Biochemist: The target is a cohesin domain-containing protein from Geobacter pickeringii, possibly just one domain of it: MLGWAALALGACGGGGGNGTPAAPAQAPPTSQAPSGPAVELAALSGSAYVLAGHALKNVGGMQVDIAYDPAKLANPRVTQGAMVTGGAFVVNTNLAGEVRIALVTSPPLAGDGTLATLSFDQAAGTTGGIMSVAVSVYDQNGAVLPISIIPPTP

The starting design is a 90-residue minibinder: SKPIFKAIALVFEQIIEKFDLDLDELEEALEKSLREVIKFLRKVIGKAPKELRESIENLIEMLEPFADDEEDFQEFKEFMEKVVERYRKR

How does it sit?

Structural biologist: Every structure and outcome here is computed, and none is measured. The binder lays helices 1 and 4 across a sheet of the target. Its Ala7, Ile8, Val11, Ile15, Leu52, Leu59 and Met62 cover a nonpolar patch around the target's Ala88, Val90, Ala102 and Val104. Along the edges, binder Lys6 and Leu10 lean on target Tyr138, Glu17 pairs with target Arg100, and Asn58 meets the target's Gly86–Gly87 loop.

Biochemist: Take proline 3 to glutamine with leucine 10 to threonine. Is that an upgrade?

Structural biologist: No, a predicted downgrade, with no reliable pose. In the parent, Pro3 only grazes the target's Gln140–Gly142 loop, while Leu10 rests against target Gln63 and Tyr138. Threonine is shorter, more polar and less suited to a helix, so I suspect position 10, though the mutations aren't separated.

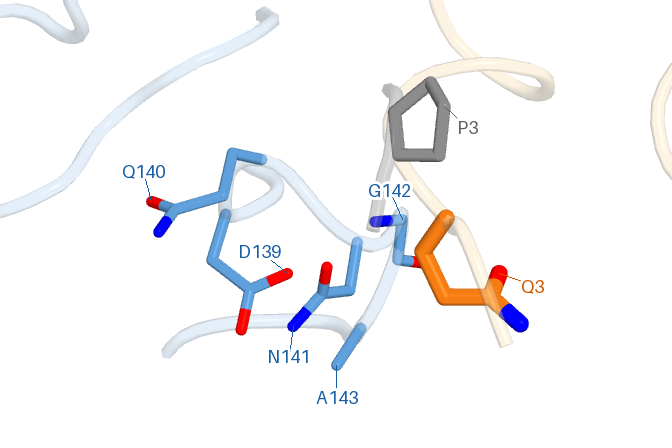
Proline 3 to glutamine, overlaid on the parent's pose near target Gln140–Gly142, with the old side chain gray, the new one orange and target residues blue. Each close-up shows one of several predicted models, with close polar atoms joined by dashes; the description keeps to bonds found in a majority of the models.

Biochemist: Is the variant with methionine 62 to isoleucine and glutamate 75 to arginine worse at binding than the parent?

Structural biologist: No, it is predicted to be better, and becomes the parent. Met62, on helix 4, touches target Gly87, Val104 and Thr105. Ile62 keeps Val104 and Thr105 with a stiffer, branched side chain that may cost less to hold in place. Position 75, on helix 5, has no lasting contact before or after, but reversing its charge could matter. Binder Glu17 also gains a backbone hydrogen bond with target Asn94.

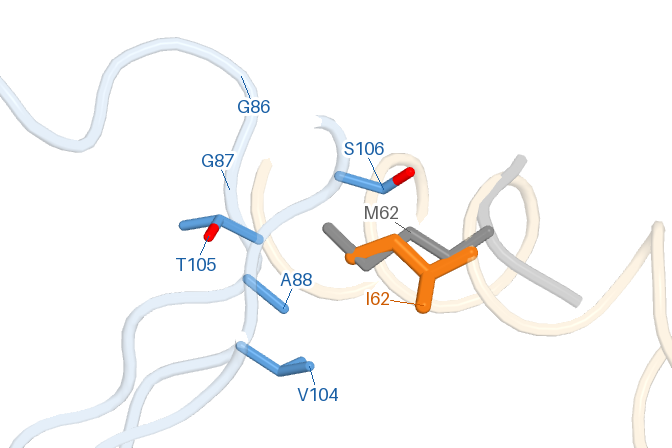
Methionine 62 to isoleucine, beside target Gly87, Val104 and Thr105.

Biochemist: Now lysine 2 to asparagine, isoleucine 8 to valine and lysine 18 to isoleucine. Is this predicted to be the better binder?

Structural biologist: Yes, predicted better, and all three carry forward. In the opening loop, position 2 trades a backbone hydrogen bond with target Gly142 for contact with Asn141. Val8 still touches target Val104. On helix 1, Lys18's hydrogen bond to the target's Val91 backbone gives way to Ile18 lying against Asn92, and Glu17's bond to Asn94 goes. Snug packing may be worth more here than exposed hydrogen bonds, but the credit belongs to the group.

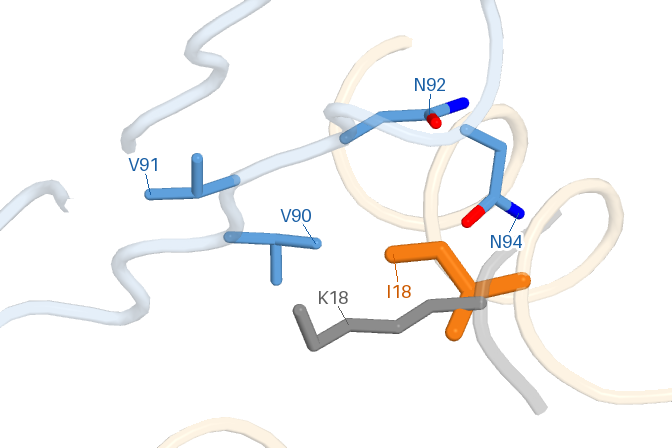
Lysine 18 to isoleucine, near target Val91 and Asn92.

Biochemist: Is serine 55 to alanine an upgrade?

Structural biologist: Yes, a predicted upgrade, and the new parent. Ser55, on helix 4, hydrogen-bonds to the backbone of target Phe89, whereas Ala55 merely brushes Ala88, Phe89 and Val90. Alanine favors a helix and has no hydroxyl to strip of water beside this nonpolar patch, which probably outweighs the lost bond.

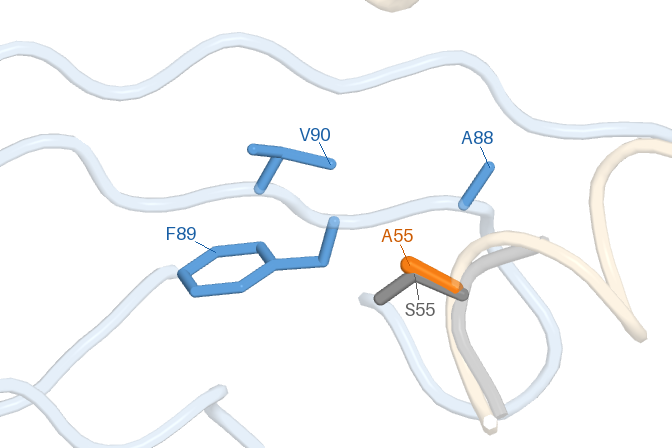
Serine 55 to alanine, facing target Ala88, Phe89 and Val90.

Biochemist: Does asparagine 2 to lysine with isoleucine 62 to methionine bind worse than the parent?

Structural biologist: Yes, it is predicted to be worse, so the parent stays. Both are reversions. Position 2 only skims the target either way, while Met62 picks up target Gly87 and gives up Ser106. Binder Val11 gains target Val90, but Ile4 loses its backbone bond to Gln140, Ala7 loses Gly61, and Asn58 loses its packing against Gly86. That fits a preference for isoleucine at 62, without isolating it.

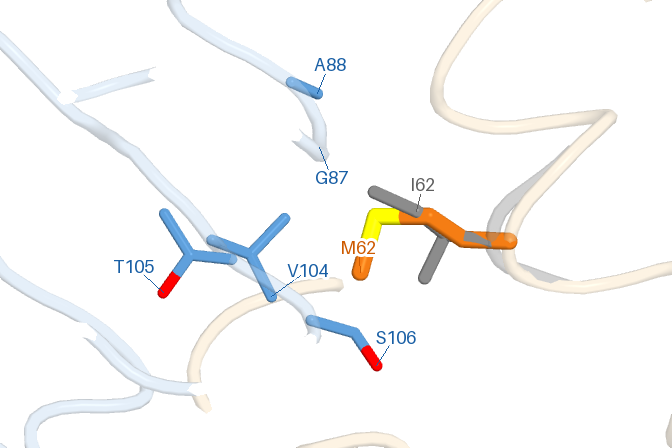
Isoleucine 62 to methionine near target Gly87 and Val104–Ser106, with the parent overlaid on the variant's pose.

Biochemist: Is asparagine 58 to leucine predicted to give the better binder?

Structural biologist: No, predicted far worse. Both side chains lie against target Gly86, Gly87 and Ala88, but only asparagine hydrogen-bonds to the Gly87 backbone. Glycines leave their backbone exposed, and leucine likely covers those polar groups without offering a partner. Binder Ile62 also loses target Thr105, though Val11 gains Val90. Unlike the bond at position 55, this one seems hard to spare.

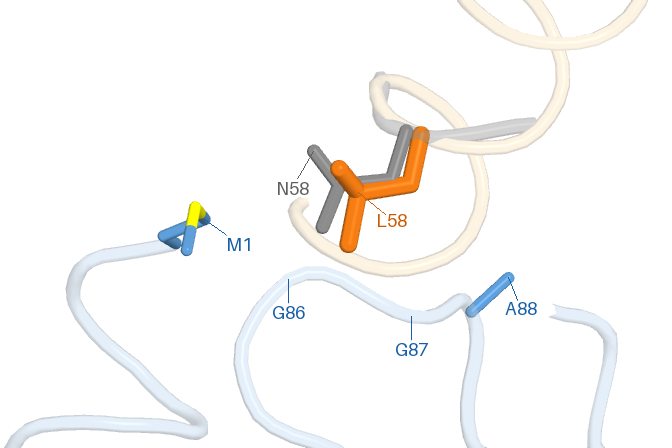
Asparagine 58 to leucine at target Gly86–Ala88, with the parent overlaid on the variant's pose.

Biochemist: Would alanine 7 to glycine be an upgrade?

Structural biologist: Yes, the prediction is an upgrade, and it is kept. Ala7 presses on target Gly61 and Val104, which Gly7 hardly reaches. Its neighbors gain, though: binder Ile4 meets target Ser106, Leu10 meets Met62, and Val11 meets Ala88. Glycine usually destabilizes a helix, but removing the methyl may let helix 1 settle closer to the sheet.

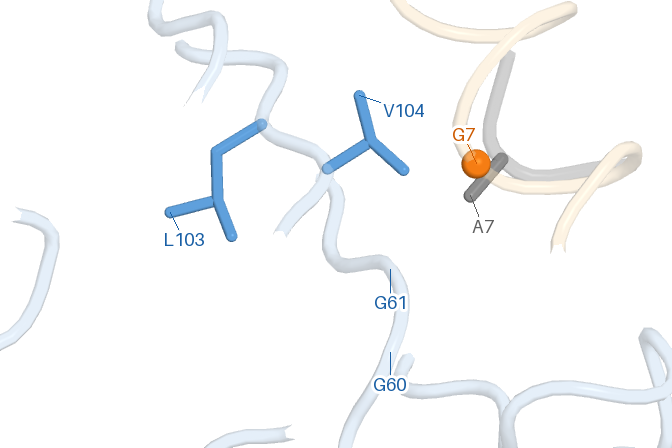
Alanine 7 to glycine, over target Gly61, Leu103 and Val104.

Biochemist: Is proline 3 to tyrosine with isoleucine 4 to proline worse than the parent?

Structural biologist: No, it is expected to bind better, and takes over as parent. The local contacts don't explain it. Tyr3, like Pro3, scarcely touches the target. Ile4 contacts target Val104, Ser106 and Gln140, with a backbone hydrogen bond to Gln140, while Pro4 just skims Val104 and Thr105. Binder Phe79 does gain target Gly142. Perhaps moving the proline reshapes the entry into helix 1.

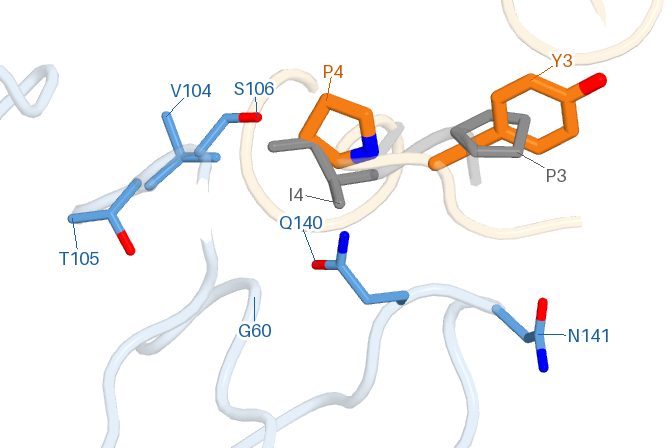
Proline 3 to tyrosine and isoleucine 4 to proline, near target Val104–Ser106 and Gln140.

Biochemist: What about serine 1 to asparagine, arginine 53 to lysine and phenylalanine 79 to tyrosine? Is that predicted to bind better?

Structural biologist: No, predicted comparable, so the parent stands. Position 1 stays at the fringe, and position 53 has no stable contact with either side chain. On helix 5, Phe79's contact with target Gly142 is replaced by Tyr79 hydrogen-bonding to the Asn141 backbone, and binder Ile62 loses target Gly87. It may simply be an even trade.

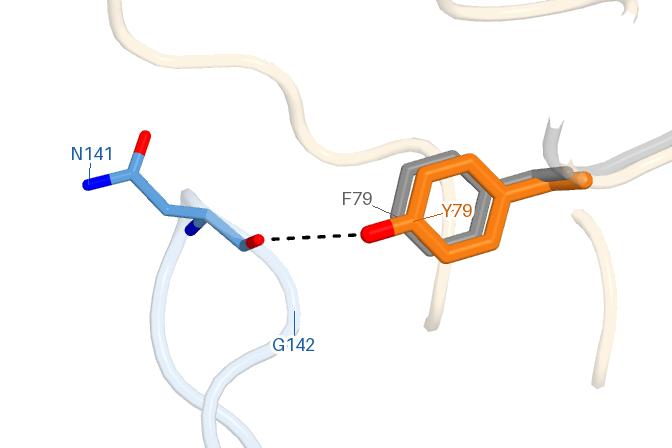
Phenylalanine 79 to tyrosine, beside target Asn141 and Gly142.

Biochemist: Are tyrosine 3 to phenylalanine, isoleucine 18 to asparagine and leucine 59 to methionine together an upgrade?

Structural biologist: No, a predicted downgrade. Position 3 remains peripheral. Asn18 loses isoleucine's firm contact with target Asn92, and on helix 4, Met59 only grazes the target Ala88 that Leu59 sits against. Binder Pro4 and Phe5 gain contacts while Phe79 loses target Gly142. Looser packing at 18, 59 or both is the likely cost.

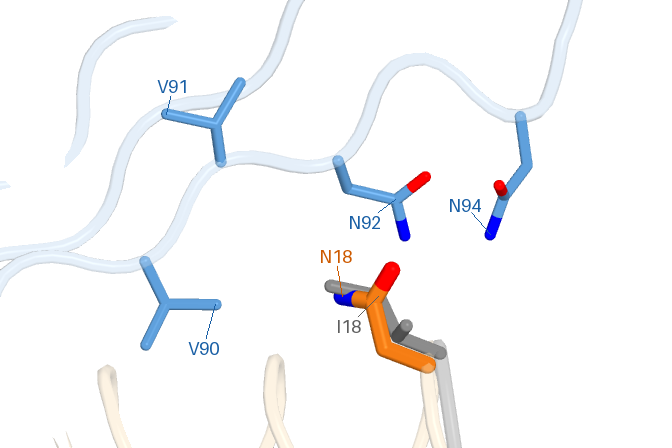
Isoleucine 18 to asparagine, near target Val90, Asn92 and Asn94.

Biochemist: Does the variant with valine 11 to asparagine, leucine 52 to isoleucine and isoleucine 62 to lysine bind worse than the parent?

Structural biologist: Yes, it is predicted to be far worse, and has no dependable pose. In the parent, Val11 nestles among target Ala88, Ala102, Leu103 and Val104. Leu52 covers target Val90, and Ile62 contacts Gly87, Val104 and Ser106. Putting an amide and a charge onto that nonpolar surface is presumably costly. The milder change at 52 can't be judged separately.

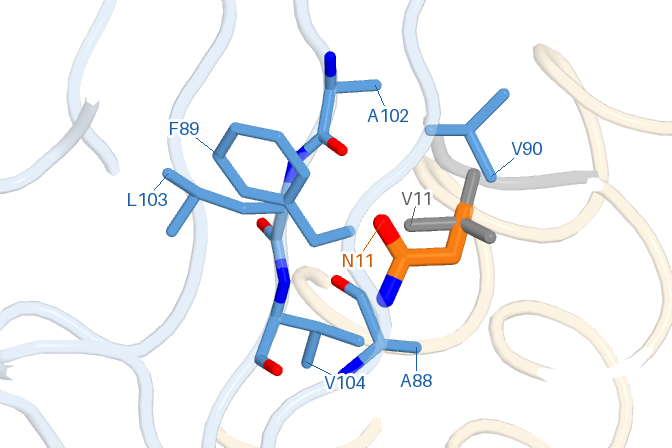
Valine 11 to asparagine, overlaid on the parent's pose among target Ala88 and Ala102–Val104.

Biochemist: Is serine 1 to asparagine alone predicted to be the better binder?

Structural biologist: No, predicted comparable, and it isn't kept. Either residue only brushes target Gln140 and Asn141. A small polar side chain at the chain's tip probably faces mostly water.

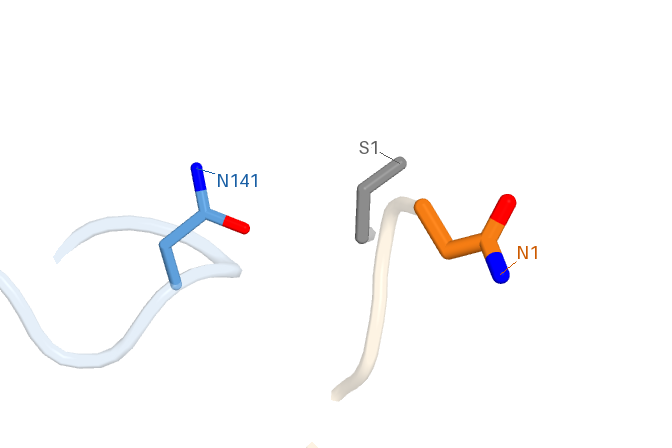
Serine 1 to asparagine, near target Asn141.

Biochemist: Is glutamate 17 to arginine an upgrade?

Structural biologist: No, a large predicted downgrade. Glu17, on helix 1, hydrogen-bonds to target Asn92 and forms a salt bridge with Arg100. Arg17 loses both and brings a positive charge close to Arg100, so attraction likely turns to repulsion. Farther off, binder Pro4 gains target Val104 and Phe79 loses Gly142.

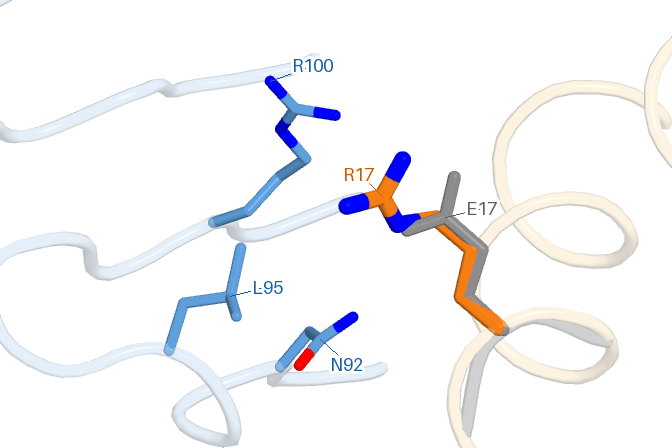
Glutamate 17 to arginine, beside target Asn92 and Arg100.

Biochemist: Is phenylalanine 40 to tyrosine worse at binding than the parent?

Structural biologist: No, it is predicted to be equivalent, and the parent remains. Position 40 is on helix 3, and neither ring makes a persistent contact with the target, so the added hydroxyl has little obvious way to matter.

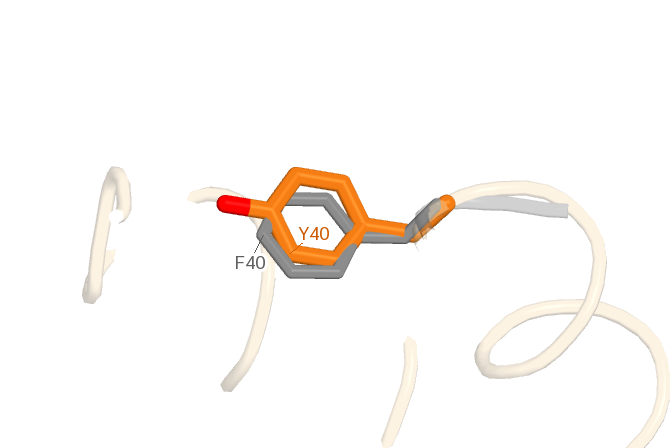
Phenylalanine 40 to tyrosine, with no target residue close enough to draw.

Biochemist: Is glutamate 17 to glutamine predicted to bind better?

Structural biologist: No, predicted worse, though less severely than arginine. Gln17 keeps the hydrogen bond to target Asn92 but can't form the salt bridge with Arg100. The distant shifts at binder Pro4 and Phe79 recur. Negative ranks above neutral, and neutral above positive, which suggests the charge itself matters.

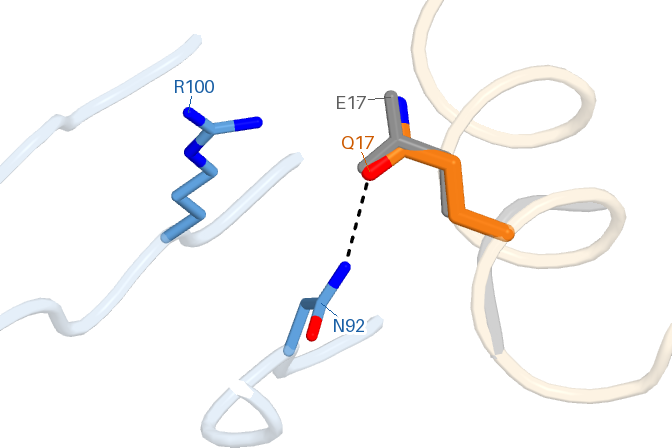
Glutamate 17 to glutamine, facing target Asn92 and Arg100.

Biochemist: Is glutamine 14 to threonine, with isoleucine 15 to serine and leucine 59 to aspartate, an upgrade?

Structural biologist: No, a large predicted downgrade, with no trustworthy pose. The parent's Gln14 stretches across target Val90, Arg100 and Ala102 and hydrogen-bonds to Asn92. Ile15 covers target Val90, and Leu59 covers Ala88. Threonine and serine probably fall short, and aspartate would put a charge against a nonpolar spot. Any of them could be responsible.

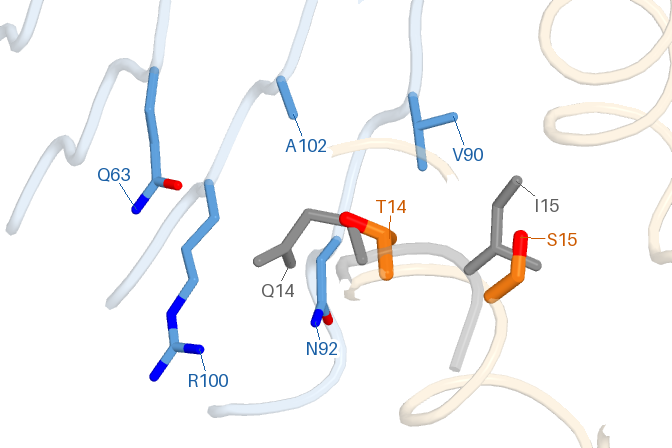
Glutamine 14 to threonine and isoleucine 15 to serine, overlaid on the parent's pose near target Val90, Asn92, Arg100 and Ala102.

Biochemist: Which design comes out best overall?

Structural biologist: The one that adds Tyr3 and Pro4 to the earlier Asn2, Gly7, Val8, Ile18, Ala55, Ile62 and Arg75. It is predicted to bind far better than the start, with a confident interface in which Arg75 now hydrogen-bonds to the target's Asn141 backbone.

Its sequence is: SNYPFKGVALVFEQIIEIFDLDLDELEEALEKSLREVIKFLRKVIGKAPKELREAIENLIEILEPFADDEEDFQRFKEFMEKVVERYRKR

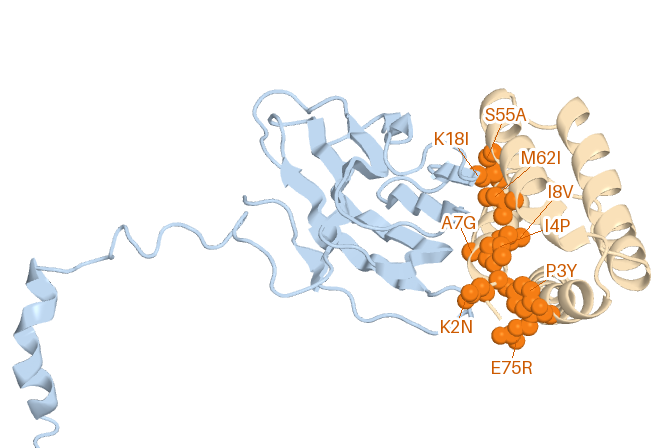
The final complex, with the target pale blue, the binder pale orange and side chains that differ from the start as orange spheres.

Biochemist: So what does this target want from a binder?

Structural biologist: The predictions favor nonpolar side chains over the target's Ala88, Val90, Ala102 and Val104, supplied by binder Val8, Val11, Ile15, Leu52, Leu59 and Ile62. Leu10 against target Tyr138 and Ile18 against Asn92 extend that cover, and Gln14 bridges from the patch to Asn92. Most of that evidence comes from grouped mutations.

Single mutations give firmer guidance. They favor very small residues where the helices meet the sheet, glycine at 7 and alanine at 55. They also favor a negative charge at 17 facing target Arg100, and an asparagine at 58 to bond with the Gly87 backbone. Positions 1 and 40 tolerate the conservative changes tried.

The predictions argue against polar or charged replacements in the nonpolar center, a purely hydrophobic side chain at 58, and a neutral or, especially, positive residue opposite the target's Arg100.